The binder covers a mostly helical surface of a bacterial colicin/pyocin immunity protein, where exposed aliphatic side chains and a tyrosine lie among acidic residues and flanking loops. It is a 79-residue minibinder that meets this surface with helices 1 and 4.

Target sequence: MTREKLIDLVIEIISVEGKTLEQIDRLIEVFEKNVPHPSPTDLIYHEDLTPEEIVDKALRYKPIQL

Starting binder sequence: RSILLETFVGQILLVLKELGEEEAEKIEEAEGLSDVELIRIMRDIVKKVAPKQPLSERVRRMFDGFLRFAEEELREAEQ

A model of the two together, with the target as the first chain:
């Protein structure tokens, strides 16, 4: 999934307009499956980020470097 | 108004309406108020509702995120 499609997805998740909770959950699942970040909902709810920043941080996530 | 506040308004309203909570109308009525007063109203509602309902994991994490956000915003507003 492209970066711009991921940004549109995050915008859709946070807007909620015309959606049920189940539809939002499914959009979140799609986001989780398409980024390396293990908990991308933390970027949405626990950090004050724009949709672009959320996607970039989710894509730039590096696994633990041991 | 911050993006994060708007996100919480929309998602908390959606949750409350799907749960049948009448207090969702208080949030809608409060949108014309200051951000601080809106946040205060929403915090009180979330604190009342969260222990009374079987919440999904996603909703719990969203409520927890909101309560943390609200605590910081309200603390800053008192300075």
């Amino acid at each position: 999934m492209t970066r711009e499609k991921l940004i549109d997805l995050v915008i859709e998740i946070i807007s909620v307009e015309g959606k049920t909770l189940e539809q939002i959950d499914r959009l979140i699942e799609v986001f989780e499956k398409n980024v390396p970040h293990p908990s991308p909902t933390d970027l949405i709810y626990h950090e004050d980020l724009t949709p672009e920043e959320i996607v970039d941080k989710a894509l730039r996530y590096k696994p633990i470097q041991l | 108004r911050s993006i994060l506040l708007e996100t919480f308004v929309g998602q908390i309203l959606l949750v409350l309406k799907e749960l049948g909570e009448e207090e969702a109308e208080k949030i809608e009525e409060a949108e014309g108020l200051s951000d601080v007063e809106l946040i205060r109203i929403m915090r009180d509602i979330v604190k009342k509702v969260a222990p009374k309902q079987p919440l999904s994991e996603r909703v719990r994490r969203m409520f927890d995120g909101f309560l943390r956000f609200a605590e910081e915003e309200l603390r800053e507003a008192e300075q």

All structures and binding effects described here are computed, and none is measured. Each variant is built on and compared with the reference, meaning the best design so far. Substituted positions always belong to the binder.

## Variant 1: positions 14 and 68

L to I at position 14 alters a helix 1 residue resting on target V16, K19, L21 and I24. R to K at position 68, in helix 4, alters one that grazes target H46. Predicted affinity is essentially unchanged, and the starting design remains the reference. I14 keeps target V16 and L21, and K68 still grazes H46, suggesting that these similar side chains preserve what matters.

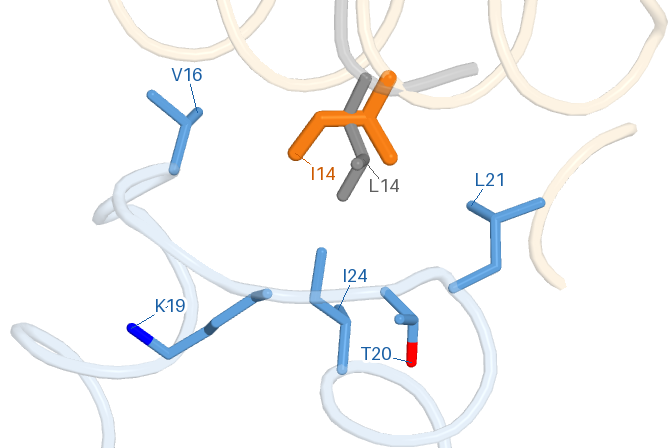
L to I at position 14, with the old side chain gray, the new one orange, and target V16, K19, L21 and I24 blue. Each close-up shows one of several predicted models, with close polar atoms joined by dashes; the discussion ignores those that don't recur across predictions.

## Variant 2: positions 4, 11 and 62

The substitutions are L to V at position 4, Q to R at position 11 and M to F at position 62. All three original residues contact target Y45, and Q11 hydrogen-bonds to it and to the target I13 backbone. Predicted affinity falls sharply. No reliable pose emerges, so crowding around Y45 by the larger R11 and F62 is only a possibility.

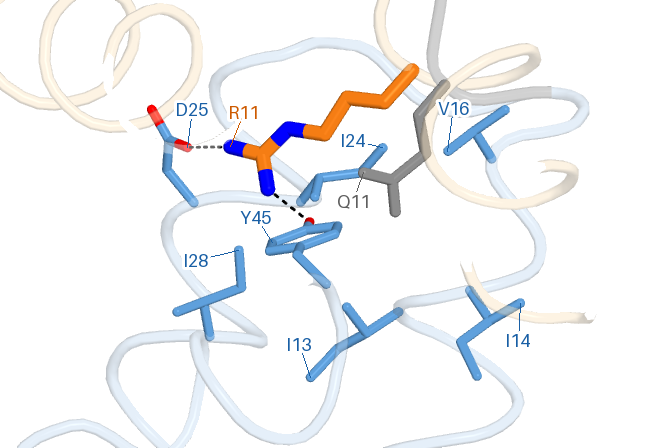
Q to R at position 11, near target I13, V16 and Y45.

## Variant 3: positions 2, 8 and 14

S to K at position 2 changes a loop residue skimming target D48. It comes with F to H at position 8, against target Y45, and L to W at position 14, on the target's V16 and L21 patch. The variant underperforms in silico. Its placement is uncertain; tryptophan may be too bulky, but its effect is not isolated.

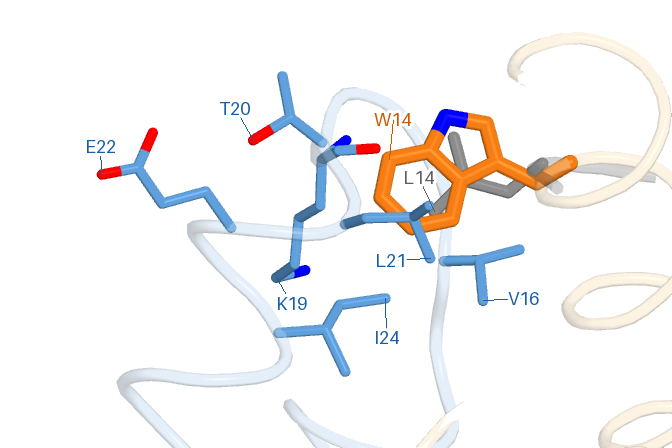
L to W at position 14, beside target V16, K19, L21 and I24.

## Variant 4: positions 11 and 65

Q to I at position 11 replaces the amide bonded to target I13 and Y45, while G to V at position 65 adds a side chain near target Y45 and H46. The calculation strongly disfavors the pair and gives no dependable structure. An isoleucine side chain cannot form the amide's hydrogen bonds, and valine may lack room.

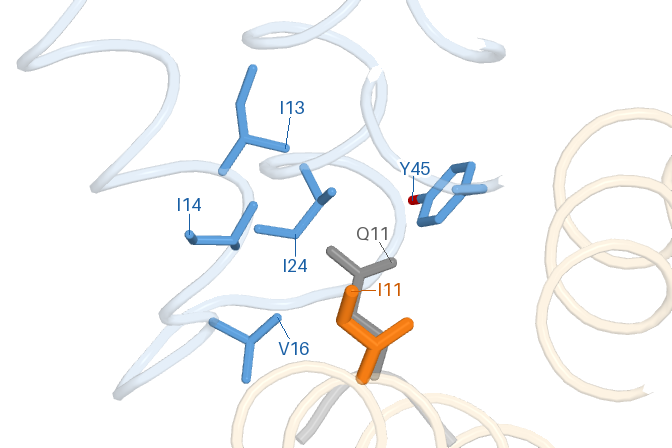
Q to I at position 11, overlaid on the reference pose, with target I13, V16 and Y45.

## Variant 5: positions 14 and 62

L to F at position 14 enlarges the residue on the target's V16 and L21 patch, and M to D at position 62 puts a charge where methionine meets target Y45. This is predicted to weaken binding greatly. The binding mode is unresolved, though burying a carboxylate against an acidic target would plausibly be costly.

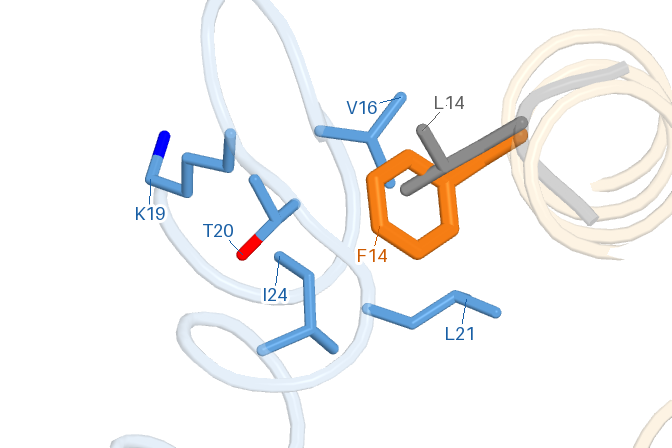
L to F at position 14, overlaid on the reference pose, with target V16, L21 and I24.

## Variant 6: positions 8 and 61

F to H at position 8 changes the ring against target Y45. R to Y at position 61, in helix 4, replaces a hydrogen bond to target S39 and a salt bridge to D42. Predicted affinity rises substantially, and both substitutions enter the reference.

H8 stays against target Y45 and adds a hydrogen bond to its backbone. Y61 hydrogen-bonds to target T41, D42 and H46 and lies against T41 and Y45. Binder R68 gains a bond to target H46, M62 shifts from target Y45 to L21, and L14 leaves target V16. Rings that combine packing with hydrogen bonding seem to suit this partly polar surface, although neither substitution can take sole credit.

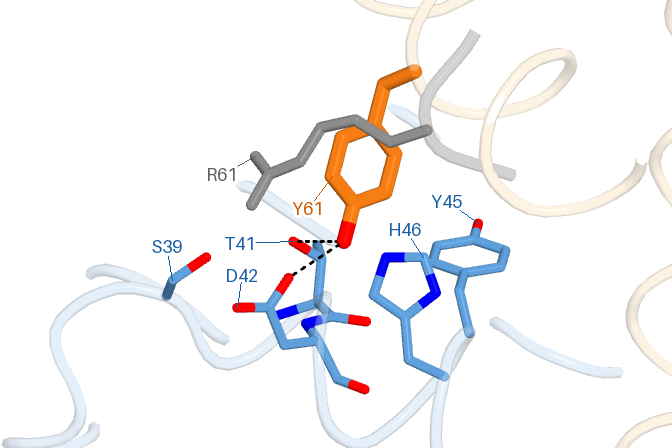
R to Y at position 61, among target S39, T41, D42, Y45 and H46.

## Variant 7: positions 10, 58 and 61

G to A at position 10, near target V16, accompanies R to Q at position 58, the salt-bridge partner of target D25, and Y to N at position 61, beside target T41 and D42. The variant underperforms badly in silico. A10 reaches V16, but Q58 loses the salt bridge, and N61 bonds to target T41 and H46 without the ring's packing. The helix 4 losses probably dominate.

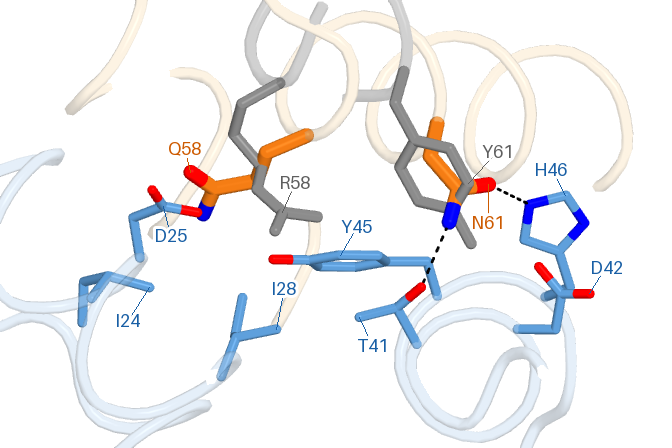
Y to N at position 61 and R to Q at position 58, with target D25, I28, T41 and H46.

## Variant 8: positions 10, 31 and 72

G to N at position 10 extends a residue that hardly reaches target V16. E to L at position 31 and E to R at position 72 change residues without persistent target contacts. Predicted affinity falls. N10 bonds to the target I14 backbone and meets V16, yet H8 loses its packing against target Y45, and Y61 its bonds to target T41. Those losses may outweigh the gain; their source is unclear.

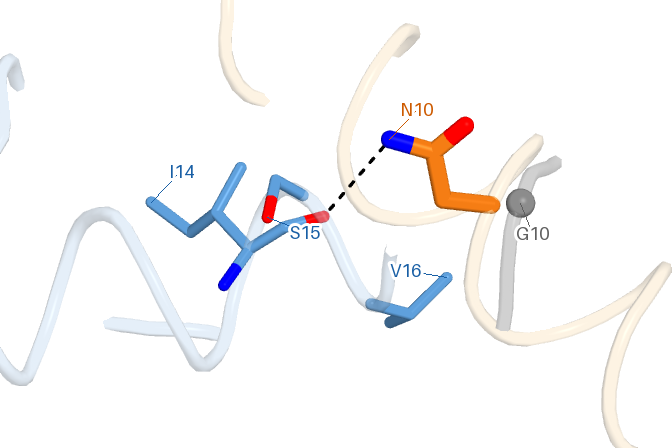
G to N at position 10, beside target I14, S15 and V16.

## Variant 9: positions 11 and 61

Q to S at position 11 and Y to I at position 61 replace side chains hydrogen-bonded to the target, the former at I13 and Y45, the latter at T41, D42 and H46. The pair is disfavored by the calculation. S11 only brushes Y45, while I61 rests on it and bonds to H46 through its own backbone. The missing side-chain hydrogen bonds are the likely cost.

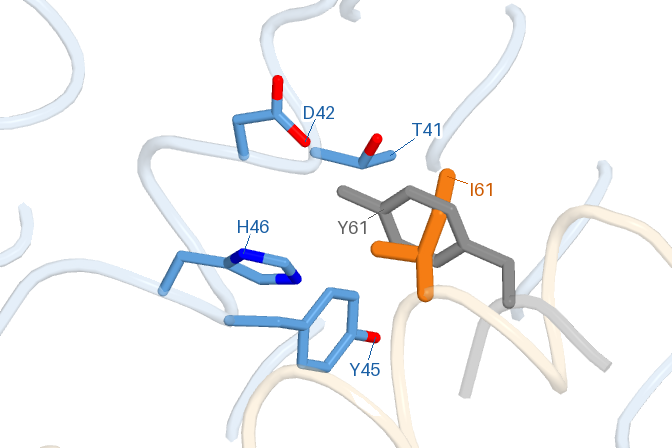
Y to I at position 61, with target T41, D42, Y45 and H46.

## Variant 10: positions 3, 10 and 14

Helix 1 receives I to H at position 3, which sits on target T50, G to F at position 10, near target V16, and L to W at position 14, now only loosely against target L21. Predicted affinity falls steeply. No trustworthy pose results; large rings a helical turn apart may overcrowd this face.

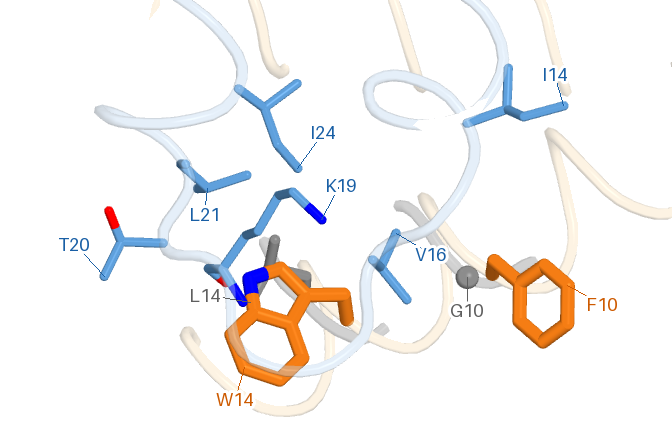
L to W at position 14 and G to F at position 10, with target I14, V16 and L21.

## Variant 11: positions 4, 10 and 18

L to F at position 4 enlarges the contact with target Y45, E47 and D48. Alongside come G to D at position 10, near target V16, and E to Q at position 18, bonded to the target L21 backbone. The set is predicted to weaken binding markedly. F4 adds target H46, D10 meets V16, and Q18 keeps its bond, so the direct contacts explain little. The cost may lie in T7 leaving target Y45 and Y61 losing its bonds to target T41.

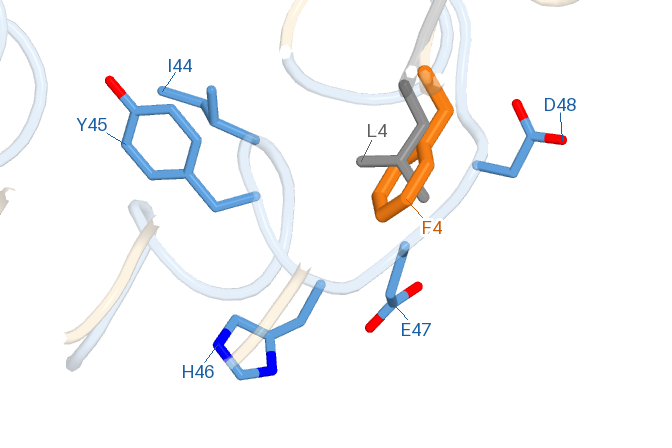
L to F at position 4, along target Y45, H46, E47 and D48.

## Variant 12: positions 7, 10 and 14

T to S at position 7 trims a residue lying on target I14 and Y45. G to A at position 10 and L to N at position 14 alter light contacts around target V16 and L21. The calculation heavily disfavors this variant. N14 bonds to the target K19 backbone, but S7 scarcely reaches I14, and binder I3 and L4 lose packing. The threonine methyl may help seat the start of helix 1.

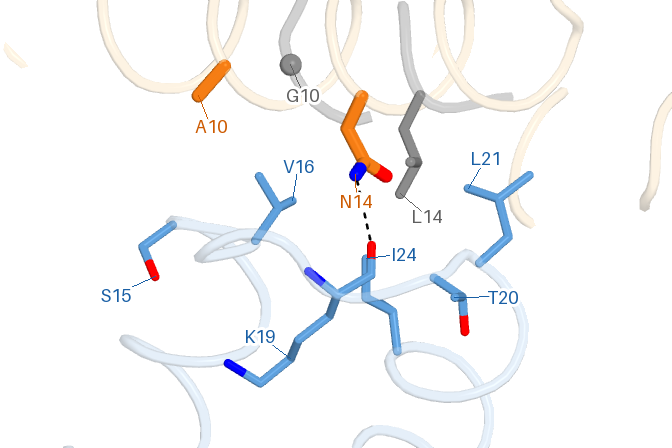
L to N at position 14 and G to A at position 10, with target S15, V16, K19 and L21.

## Variant 13: positions 4 and 61

L to Q at position 4 makes the residue on target Y45, E47 and D48 polar, and Y to K at position 61 replaces the ring on target T41 and Y45. Predicted affinity falls far below the reference. K61 forms a salt bridge with target D42, but Q4 merely grazes D48, and binder I3 and T7 lose their packing. The charge pair apparently cannot offset a loosened helix 1.

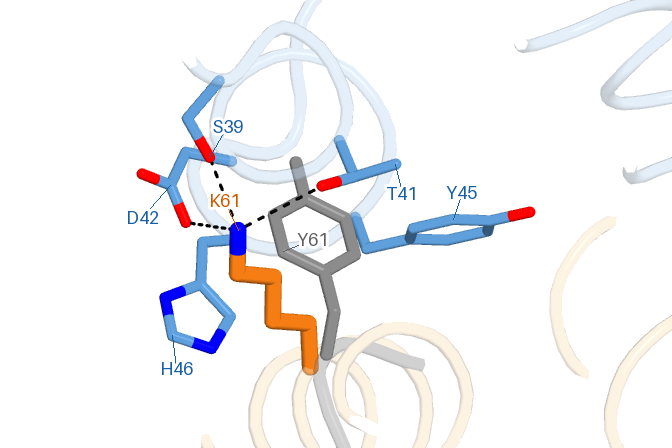
Y to K at position 61, with the reference binder overlaid on the new pose, near target S39, T41, D42 and H46.

## Variant 14: positions 3 and 68

I to M at position 3 lengthens the side chain on target T50, while R to A at position 68 truncates one hydrogen-bonded to target H46. The design underperforms in silico. M3 spreads over target L49, T50 and P51, but A68 has no lasting contact, and H8 and Y61 each lose interactions. R68 may help organize that region.

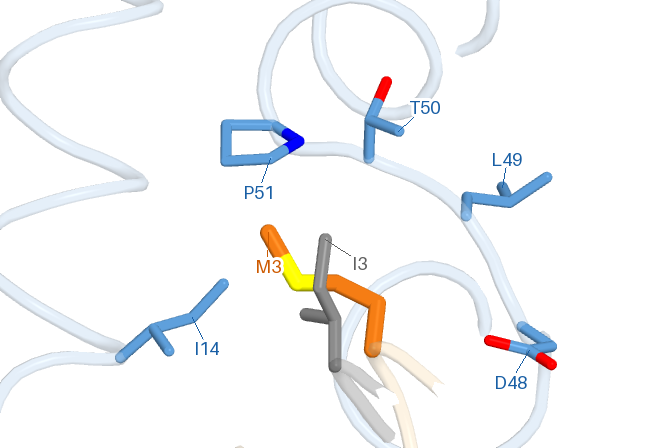
I to M at position 3, with target D48, L49, T50 and P51.

## Variant 15: positions 11, 27 and 68

Q to N at position 11 shortens the amide bonded to target I13 and Y45. It comes with I to V at position 27, off the interface in helix 2, and R to D at position 68, against target H46. The combination is predicted to weaken binding. N11 touches Y45 without hydrogen bonding, and D68 hardly reaches H46; either loss could contribute.

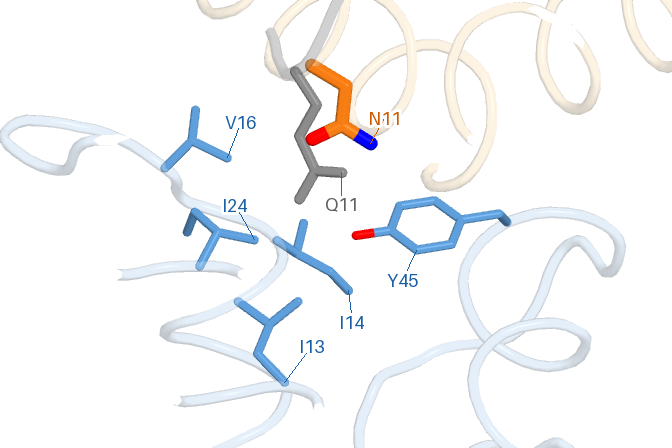
Q to N at position 11, near target I13, V16 and Y45.

## Variant 16: positions 18 and 68

E to D at position 18 shortens the acid bonded to the target L21 backbone, and R to E at position 68 reverses the charge beside target H46. Predicted affinity falls a long way. Both hydrogen bonds disappear, as do those from Y61 to target T41. D18 probably lacks reach, and the acidic target may repel E68.

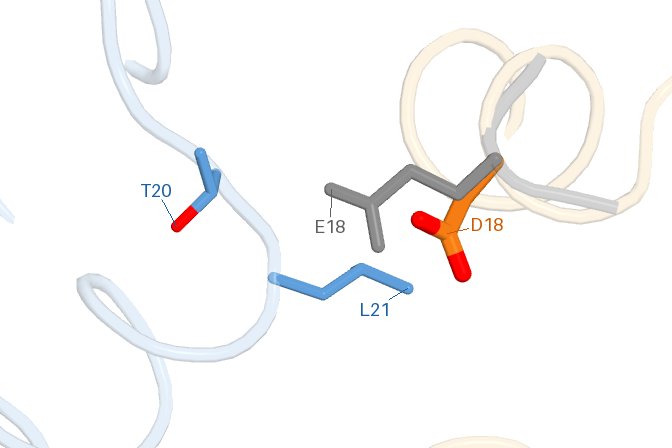
E to D at position 18, beside target T20 and L21.

## Variant 17: positions 3, 58 and 62

I to K at position 3, R to K at position 58 and M to V at position 62 alter contacts with target T50, with D25 and I28, and with L21, respectively. The result is strongly disfavored by the calculation. Without a credible pose, the cause remains open, though retaining a positive charge at position 58 is evidently insufficient here.

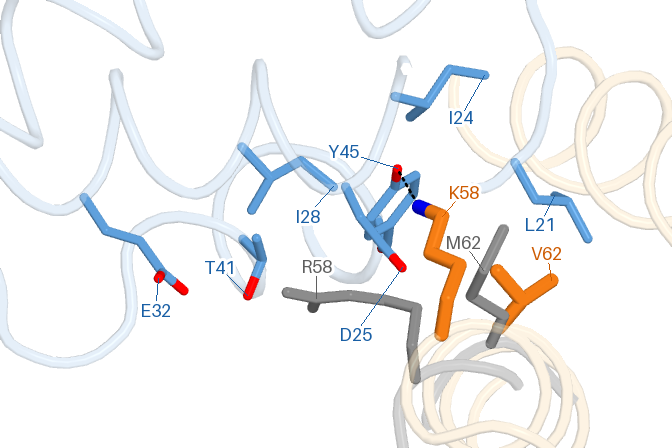
R to K at position 58 and M to V at position 62, with target L21, D25, I28 and Y45.

## Variant 18: positions 4 and 18

L to Q at position 4, on target Y45, E47 and D48, is paired with E to D at position 18, on target L21. The variant underperforms in silico by a wide margin and cannot be placed with confidence. Judging from variants 13 and 16, both ends of helix 1 may lose their hold.

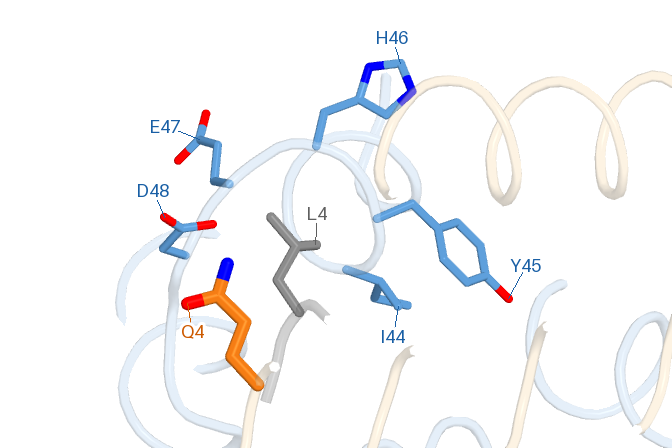
L to Q at position 4, along target Y45, E47 and D48.

## Variant 19: positions 10, 11 and 48

G to N at position 10, close to target V16, joins Q to N at position 11, bonded to target I13 and Y45. K to R at position 48 lies off the interface in helix 3. The set is predicted to strengthen binding greatly and becomes the reference.

N10 bonds to the target I14 backbone and rests on S15 and V16. N11 retains the glutamine's hydrogen bonds, unlike in variant 15, and L14 regains target V16. Each asparagine appears separately in a disfavored variant, so they may work together here. Their accompanying substitutions differ, however, and an effect of R48 cannot be excluded.

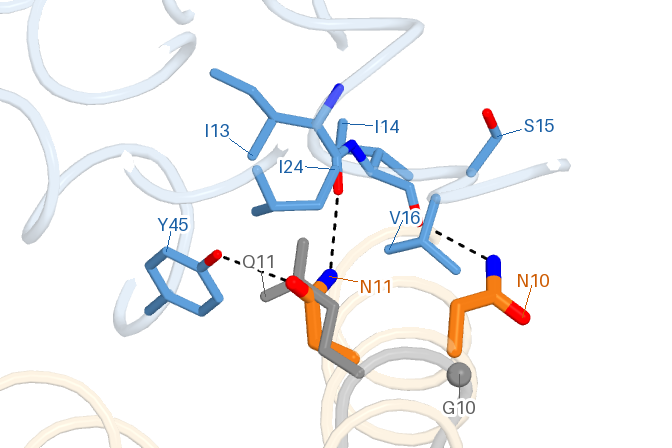
Q to N at position 11 and G to N at position 10, with target I13, I14, S15, V16 and Y45.

## The resulting interface

Variant 19 is the best design overall and far outperforms the start in silico, carrying H8, N10, N11, R48 and Y61.

Final binder sequence: RSILLETHVNNILLVLKELGEEEAEKIEEAEGLSDVELIRIMRDIVKRVAPKQPLSERVRYMFDGFLRFAEEELREAEQ

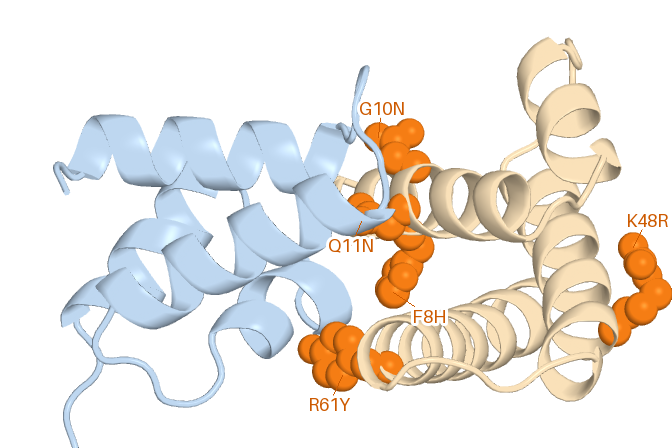
The final complex, with the target pale blue, the binder pale orange, and side chains that differ from the start as orange spheres.

The predictions favor a binder that surrounds target Y45, here with L4, T7, H8, N11, Y61 and M62. They favor rings that can hydrogen-bond at positions 8 and 61, and small amides at 10 and 11 that reach the target backbone at I14 and I13. The preferred designs keep nonpolar side chains at 3, 4, 14 and 62, and threonine at 7. Around the edge they keep long charged residues: E18 for the target L21 backbone, R58 for target D25 and R68 for target H46.

The calculation disfavors variants with large aromatics at 10 or 14, glutamine at 4, aspartate at 18, acids at 62 or 68, or replacements for Y61. Because every variant combines substitutions, these preferences are inferences, and an added contact is best judged by whether the rest of the modelled interface survives it.